Designing a minibinder for a TFIIB-type domain-containing protein

The target is a TFIIB-type domain-containing protein from Bacillales, possibly a single domain of it. Its binding site spans a strand running from Arg48 to Asn53, a helix bearing Ser11 and Met12, and loops carrying Phe36, His89, Asp90 and Ser104.

Target sequence: MEVRLYDSKLSMNNKCEEMELVKVLAAIEMYRDLDFGGFIIVDGKSYRHCMYNREKEILGVEPVELNEEGEEIDYSSDFTCPYCGAVNHDAWELSDEGETQCGSCSSEIEYERVITIEYNIKPKKCAPVTEC

Starting 93-residue minibinder: SKEKEYEETILFLQNVMTLIMHMQEKKSKGRKEELKKKIKEMMKNNPELEKYEFGKPAFKILRDFINGKITSDTTLLQKLKKLLKEVEEALDQ

The two are predicted to dock like this:
């Protein structure tokens, strides 16, 4: 099985064999069970699964910064997956607290919405000033 | 053949889902409208898929997103992931 860097133009035109080669692996069955958006580590680098062509035995991947342990993120302005870094741009639709899955990697995430009060303050008119 | 139909549907779904993931990485205004435009182009370039067993429901999900019945990119991606698993299971039978 060949692991290649995903290129959407080549993949959509059924030319995945023209994608840049990363590595040749022997254990094809293991990667057939990899869910879409799942992760593999090849030579110490993390990648996500973008496509698999069964006939050509080509796994298309792209580099990803994976935090396998995740992290607690407090007071973030963006709803960011603590594992893969994907942003949920529709997080405003979520309940104020609960659990959800990352749309990209399917990791389970706990969250709570935090509301803060901030002020935009603009000068308007200074009080009279007397020079002496 | 049926296997060919499923393989073509799988490839299309994977490419669309990867597009959605890439668009989630963007913070630009008009991101959602750009995504809808790109999805429309992919559907137009693959009209034969609408006749396939799993291509038809894939196109329905994508139209629901384009038409605003599905508003969340995350919900869209989750629905497509579920359908992809169904096609993959059918292919392995």
């Amino acid at each position: 099985m060949e692991v290649r860097l995903y290129d959407s133009k080549l993949s959509m035109n059924n030319k995945c064999e023209e994608m840049e080669l990363v590595k040749v692996l022997a254990a094809i069955e293991m990667y057939r069970d990899l869910d879409f958006g799942g992760f593999i580590i090849v030579d110490g680098k993390s990648y996500r699964h973008c496509m698999y062509n069964r006939e050509k035995e080509i796994l298309g991947v792209e580099p990803v910064e994976l935090n396998e342990e995740g992290e607690e993120i407090d007071y973030s302005s963006d709803f960011t997956c603590p594992y893969c870094g994907a942003v949920n741009h529709d997080a405003w639709e979520l309940s104020d607290e609960g659990e959800t899955q990352c749309g990209s990697c399917s990791s389970e995430i706990e969250y709570e919405r935090v509301i803060t009060i901030e002020y935009n303050i603009k000068p308007k008119k200074c009080a009279p000033v007397t020079e002496c | 053949s049926k296997e060919k139909e499923y393989e073509e549907t799988i490839l299309f779904l994977q490419n669309v889902m990867t597009l959605i993931m890439h668009m989630q990485e963007k913070k630009s205004k008009g991101r959602k409208e750009e995504l809808k435009k790109k999805i429309k182009e992919m559907m137009k370039n693959n009209p034969e898929l609408e006749k396939y067993e799993f291509g038809k429901p894939a196109f329905k999900i994508l139209r629901d997103f384009i038409n605003g019945k599905i508003t969340s990119d995350t919900t869209l991606l989750q629905k497509l992931k579920k359908l992809l698993k169904e096609v993959e299971e059918a292919l392995d039978q």

All structures here are modelled, so every binding effect is a prediction, not a measurement. Each trial makes replacements in the template, the best binder so far, and is compared with it.

Trial 1. Problem: Would one expect E88Q to weaken binding? Solution: No, comparable binding is expected. Neither glutamate nor glutamine at this helix 5 position holds a steady contact with the target, so the charge appears dispensable. The template stays.

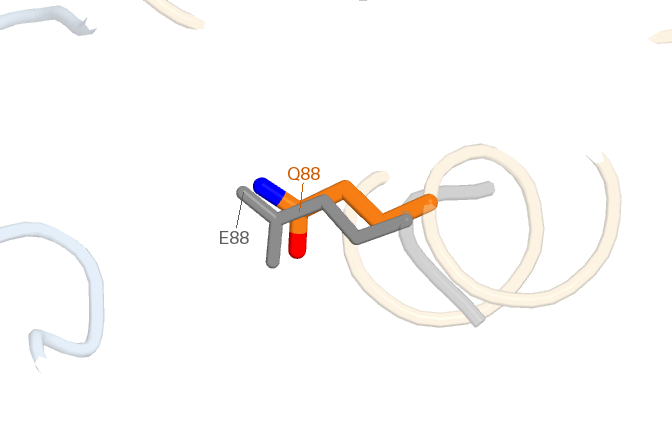
E88Q, with the old side chain gray and the new one orange; target residues, blue in other close-ups, are too distant to appear. The close-ups each come from a single predicted structure, whose polar contacts are dashed; a bond that most other predictions lack is treated as absent in the text.

Trial 2. Problem: Would the M21Y+M23N+S72N+T74K variant lose grip? Solution: No, its predicted grip is about the same. Binder Tyr21 keeps methionine's contacts with target Arg48 and Ser104 but loses Phe36, while Asn23 gives up a faint touch on target His89. Binder Asn72 gains a hydrogen bond to target Glu93, and position 74 switches its bonding from target Asn88 to Thr100 and Gln101. Gains and losses may cancel, and nothing is kept.

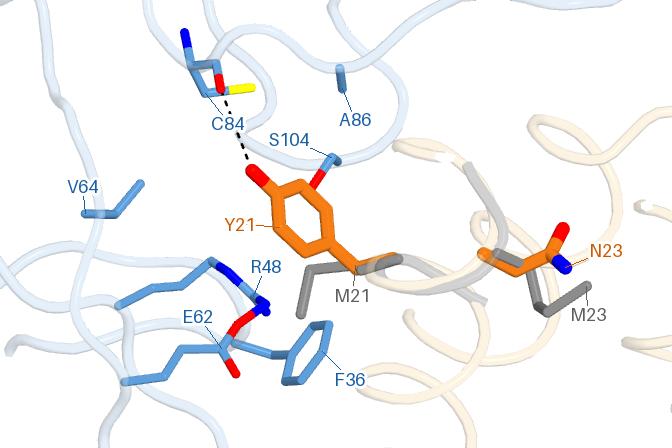
M21Y+M23N near target Phe36, Arg48 and Ser104.

Trial 3. Problem: Is L11Y+S72R predicted to be the better binder? Solution: No, it is predicted to be comparable. Where leucine only grazed the target, Tyr11 hydrogen-bonds to target Ser11 and lies along Met51 to Asn53. Binder Arg72 trades contact with target Asp90 for a salt bridge to Glu93. Losses elsewhere, including binder Lys32's bridge to target Asp90, may offset this. The template stands.

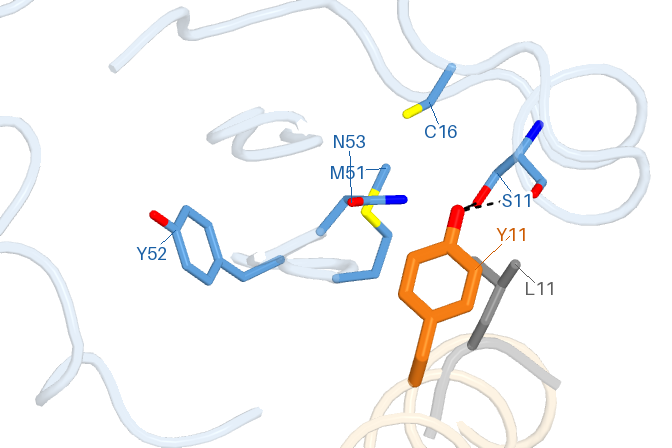
L11Y beside target Ser11, Met51, Tyr52 and Asn53.

Trial 4. Problem: Does T71G+L77Y reduce binding? Solution: No, predicted binding holds. Glycine removes the hydrogen bond from binder loop position 71 to target Glu93, while the aromatic Tyr77 rests against target Phe36 instead of leucine's partner, Gly103. Neither replacement is kept.

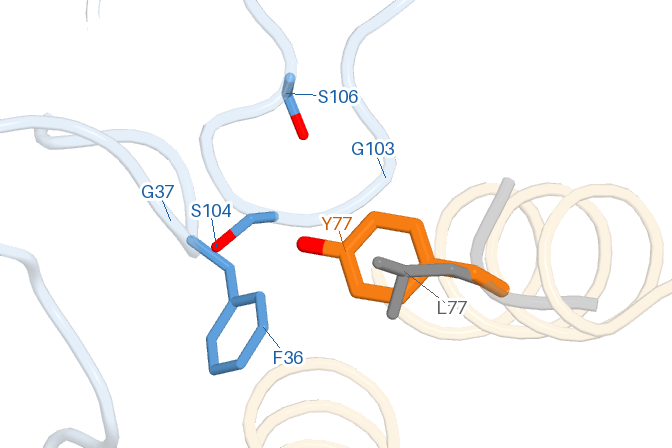
L77Y near target Phe36 and Gly103.

Trial 5. Problem: Would one anticipate Q24L+K27D binding less well than the template? Solution: No, one would anticipate better binding. At the end of binder helix 1, Gln24's backbone bond to target His89 gives way to light leucine contacts with target Val87, His89 and Asp90. In the following loop, Asp27 settles against target His89, forgoing lysine's salt bridge to target Asp78. These contacts do not readily explain the gain. Both replacements enter the template.

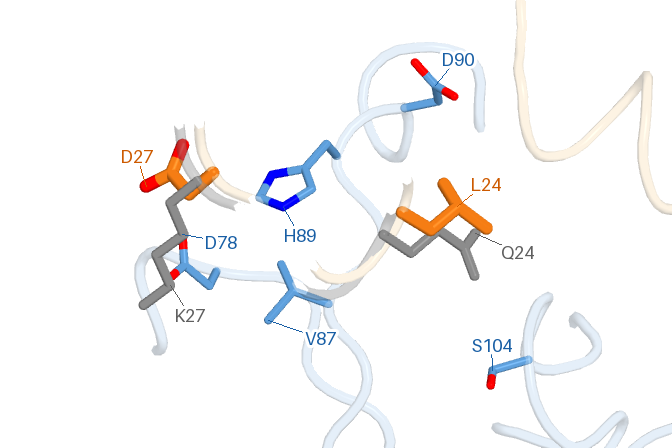
Q24L+K27D with target Asp78, Val87, His89 and Asp90.

Trial 6. Problem: If L11N were made, would the binder lose grip? Solution: No, its modelled grip stays about level. Binder Asn11 swaps leucine's packing against target Asn53 for a hydrogen bond to the target Ser11 backbone, apparently an even exchange. Leu11 remains.

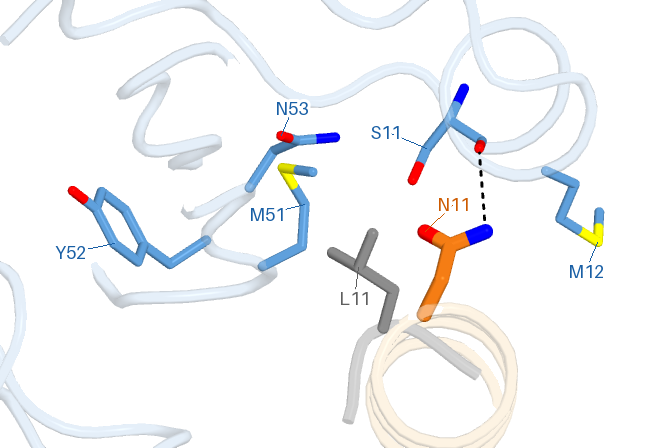
L11N near target Ser11 and Asn53.

Trial 7. Problem: Is Q14N predicted to bind better? Solution: No, it is predicted to be far worse. Binder Gln14, in helix 1, touches target Phe36 and Met51 and hydrogen-bonds to the Tyr52 backbone. Asparagine keeps only the Met51 contact. Its amide sits on a side chain one carbon shorter and probably cannot reach that backbone. Gln14 stays.

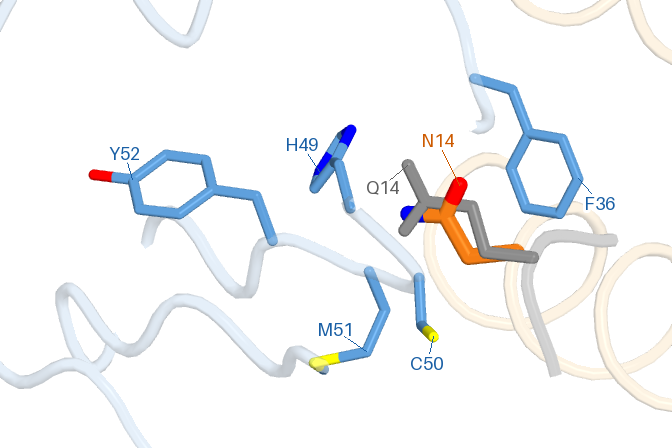
Q14N with target Phe36, Met51 and Tyr52.

Trial 8. Problem: Does K32Y reduce binding? Solution: Yes, it reduces predicted binding. In binder helix 2, lysine's salt bridge to target Asp90 becomes a hydrogen bond from neutral tyrosine. Losing positive charge near an acidic patch may matter, although the bridge itself disappears in trials 2 and 3 without net cost. Lys32 is retained.

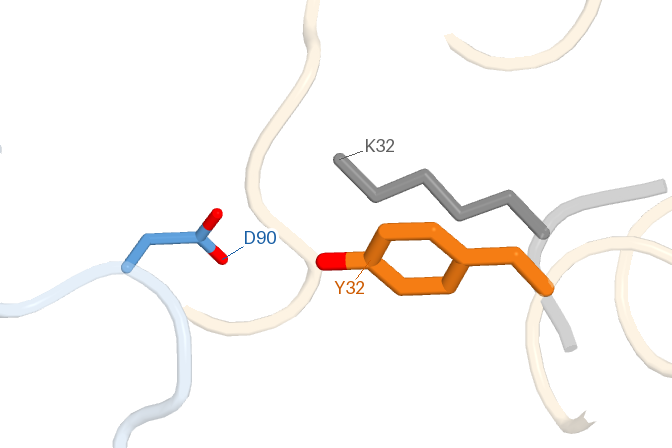
K32Y beside target Asp90.

Trial 9. Problem: Would one expect weaker binding from L11W+K85N? Solution: Yes, much weaker binding is expected. Binder Trp11 leaves target Asn53 for Met12 and the Ser11 backbone, while Asn85 loses lysine's salt bridge to target Asp35. Tryptophan's bulk, the missing charge or both could be responsible. The template is unchanged.

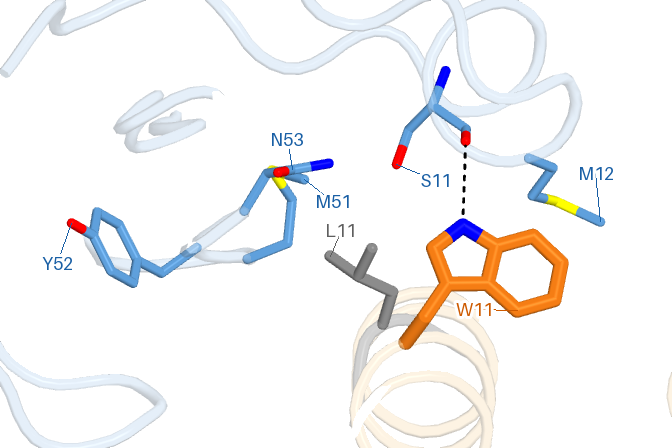
L11W near target Ser11, Met12 and Asn53.

Trial 10. Problem: Would the M17R+T18V+E88Q+D92T variant lose grip? Solution: No, its grip is predicted to tighten. Binder Arg17 preserves methionine's contact with target Phe36 and adds hydrogen bonds to the His49 and Ser104 backbones. Binder Val18 still sits against target Tyr6 and Cys50, without threonine's hydrogen bond. In helix 5, Gln88 brushes target Leu34 and Asp35, and Thr92 drops aspartate's bridge to target Arg54. Arginine's bonds plausibly help, but no replacement is isolated here. All four join the template.

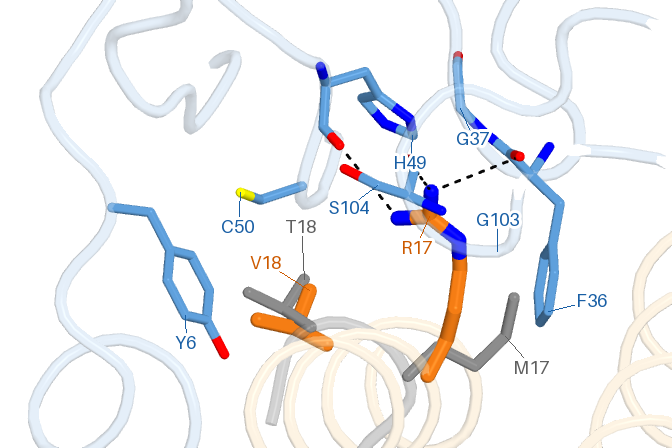
M17R+T18V with target Tyr6, Phe36, His49, Cys50 and Ser104.

Trial 11. Problem: Is V18P+L24E predicted to be the better binder? Solution: No, the prediction is far worse. Binder Pro18 retains valine's contacts with target Tyr6 and Cys50, but proline can distort a helix. Binder Leu24, which in this template bonds backbone to backbone with target His89 and leans on Asp90, becomes a glutamate that loses both contacts and may repel that aspartate. Either replacement could hurt, and neither is kept.

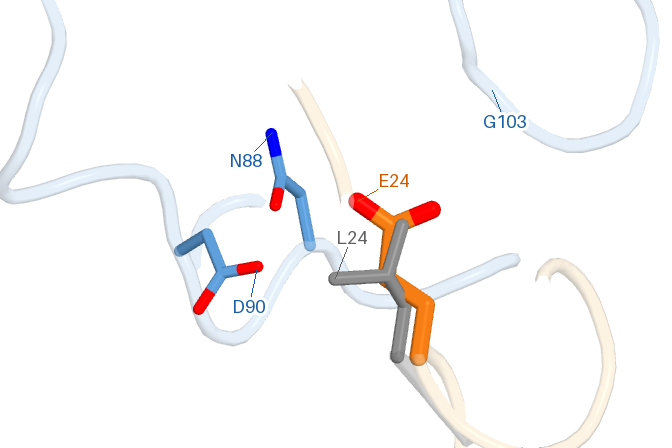
L24E near target Asn88 and Asp90.

Trial 12. Problem: Does R17L+D27K reduce binding? Solution: Yes, computed binding falls sharply. Binder Leu17 still meets target Phe36, but its nonpolar side chain cannot make arginine's hydrogen bonds. Binder Lys27 loses aspartate's contact with target His89, and the binder shifts on the site. Both losses may contribute, and the template stays.

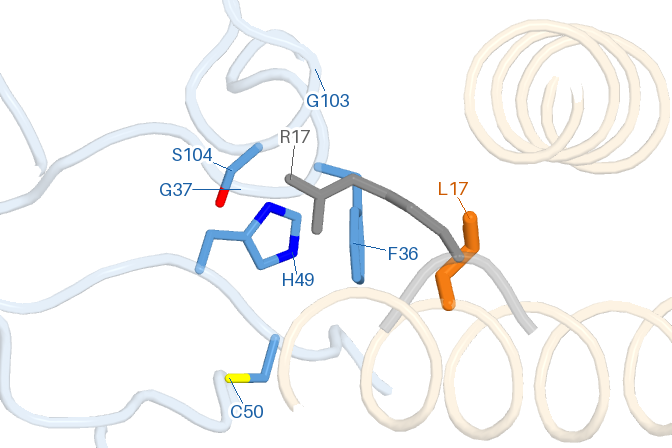
R17L with target Phe36, His49 and Ser104.

Trial 13. Problem: Would one anticipate R17K binding less well? Solution: No, similar binding is anticipated. Binder Lys17 keeps the contact with target Phe36 and the His49 backbone bond, and bonds to target Cys50 instead of Ser104. Another long, positive hydrogen-bond donor apparently serves here. The template keeps Arg17.

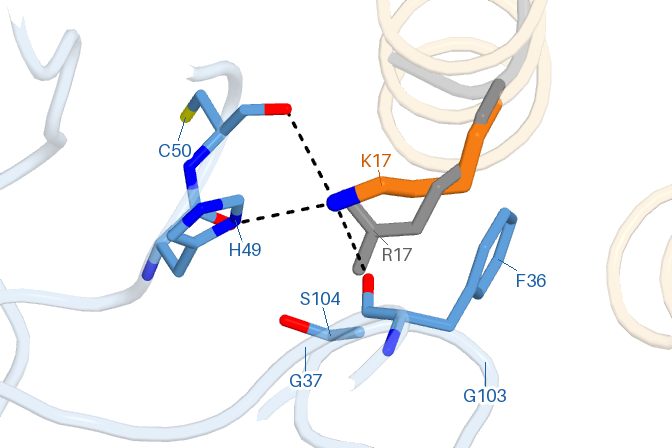
R17K with target Phe36, His49, Cys50 and Ser104.

Trial 14. Problem: If Q14D were made, would the binder lose grip? Solution: Yes, its predicted grip would loosen. Binder Asp14 still touches target Met51 but misses the Tyr52 backbone, as asparagine does. This again suggests that glutamine's reach matters, and Gln14 remains.

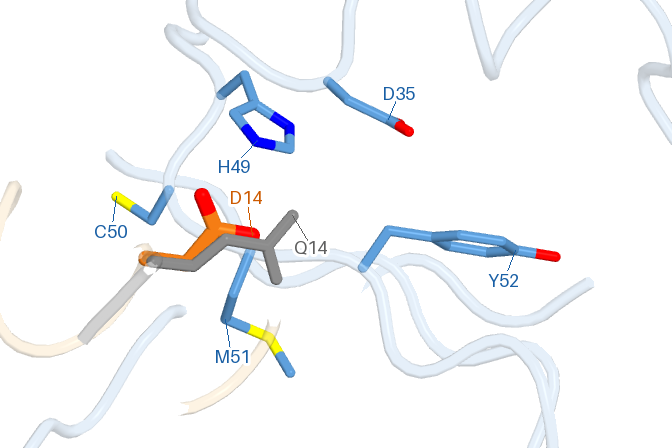
Q14D near target Met51 and Tyr52.

Trial 15. Problem: Is Q14R predicted to bind better? Solution: No, it is predicted to bind far worse. The binder cannot be placed reliably on the target, so no new contacts explain the result. Arginine may be too large for the space glutamine occupies beside target Met51 and Tyr52. The template stands.

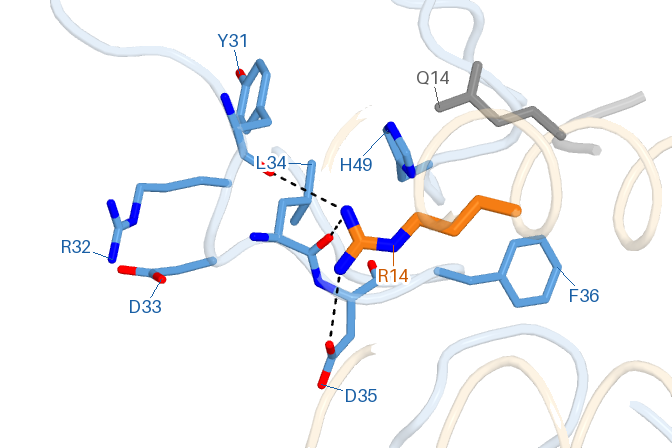
Q14R with target Asp33, Asp35, Phe36 and His49.

Trial 16. Problem: Does E7D reduce binding? Solution: No, it increases predicted binding. Early in binder helix 1, Glu7 lies near the like charge of target Glu55, whereas Asp7 forms a salt bridge with target Arg54. The shorter side chain seems to turn repulsion into attraction by repositioning the same charge. Asp7 enters the template.

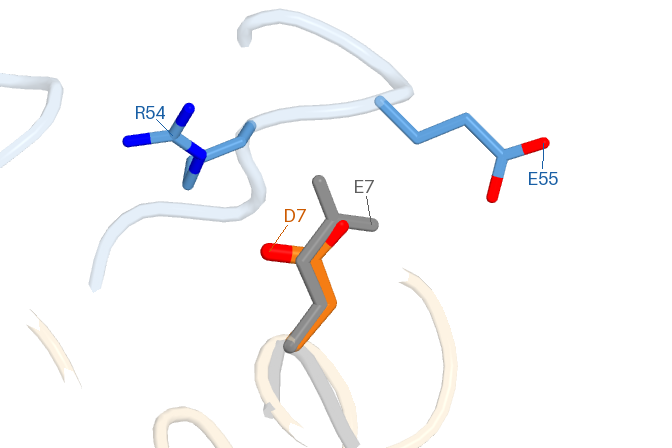
E7D beside target Arg54 and Glu55.

Trial 17. Problem: Would one expect R17K+L24M to bind less well? Solution: Yes, weaker binding is expected. Binder Lys17 now only skims target Asp35, Gly37, His49 and Cys50, without arginine's hydrogen bonds. Binder Met24 keeps the backbone bond to target His89 but loses leucine's contact with Asp90. Since R17K alone is tolerated in trial 13, methionine or the combination may be responsible. Neither is kept.

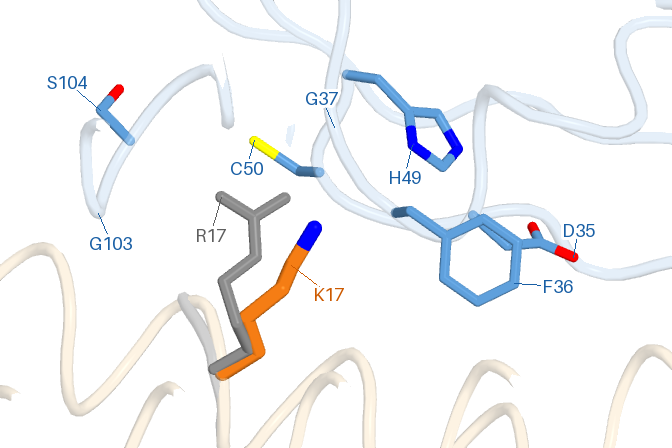
R17K near target Asp35, Gly37, His49 and Cys50.

The best design carries E7D+M17R+T18V+Q24L+K27D+E88Q+D92T. It is predicted to bind far better than the starting design, and its interface is modelled with confidence.

Final sequence: SKEKEYDETILFLQNVRVLIMHMLEKDSKGRKEELKKKIKEMMKNNPELEKYEFGKPAFKILRDFINGKITSDTTLLQKLKKLLKEVQEALTQ

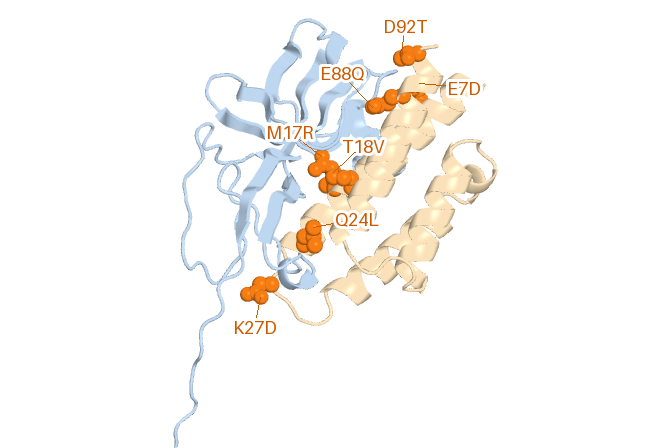
The final complex, with the target pale blue, the binder pale orange and side chains that differ from the start as orange spheres.

The predictions favor a binder whose helix 1 hydrogen-bonds to the target's backbone. Position 14 prefers glutamine, which reaches target Tyr52, and position 17 suits a long, positive donor such as arginine, which lies against target Phe36 and reaches His49. Aspartate at binder position 7 pairs with target Arg54, and lysine at 32 complements the acidic patch of target Asp90 and Glu93. Binder Val18 against target Tyr6 and Cys50, and binder Leu24 and Asp27 around target His89, are also favored, though their support comes only from combined replacements. In helix 5, Leu80, Lys81 and Leu84 cover target Phe36.

The predictions argue against shorter or charged side chains at binder position 14 and against tyrosine at 32. Less certainly, because each comes paired with another replacement, they disfavor binder Trp11, Leu17, Pro18, Glu24, Met24, Lys27 and Asn85.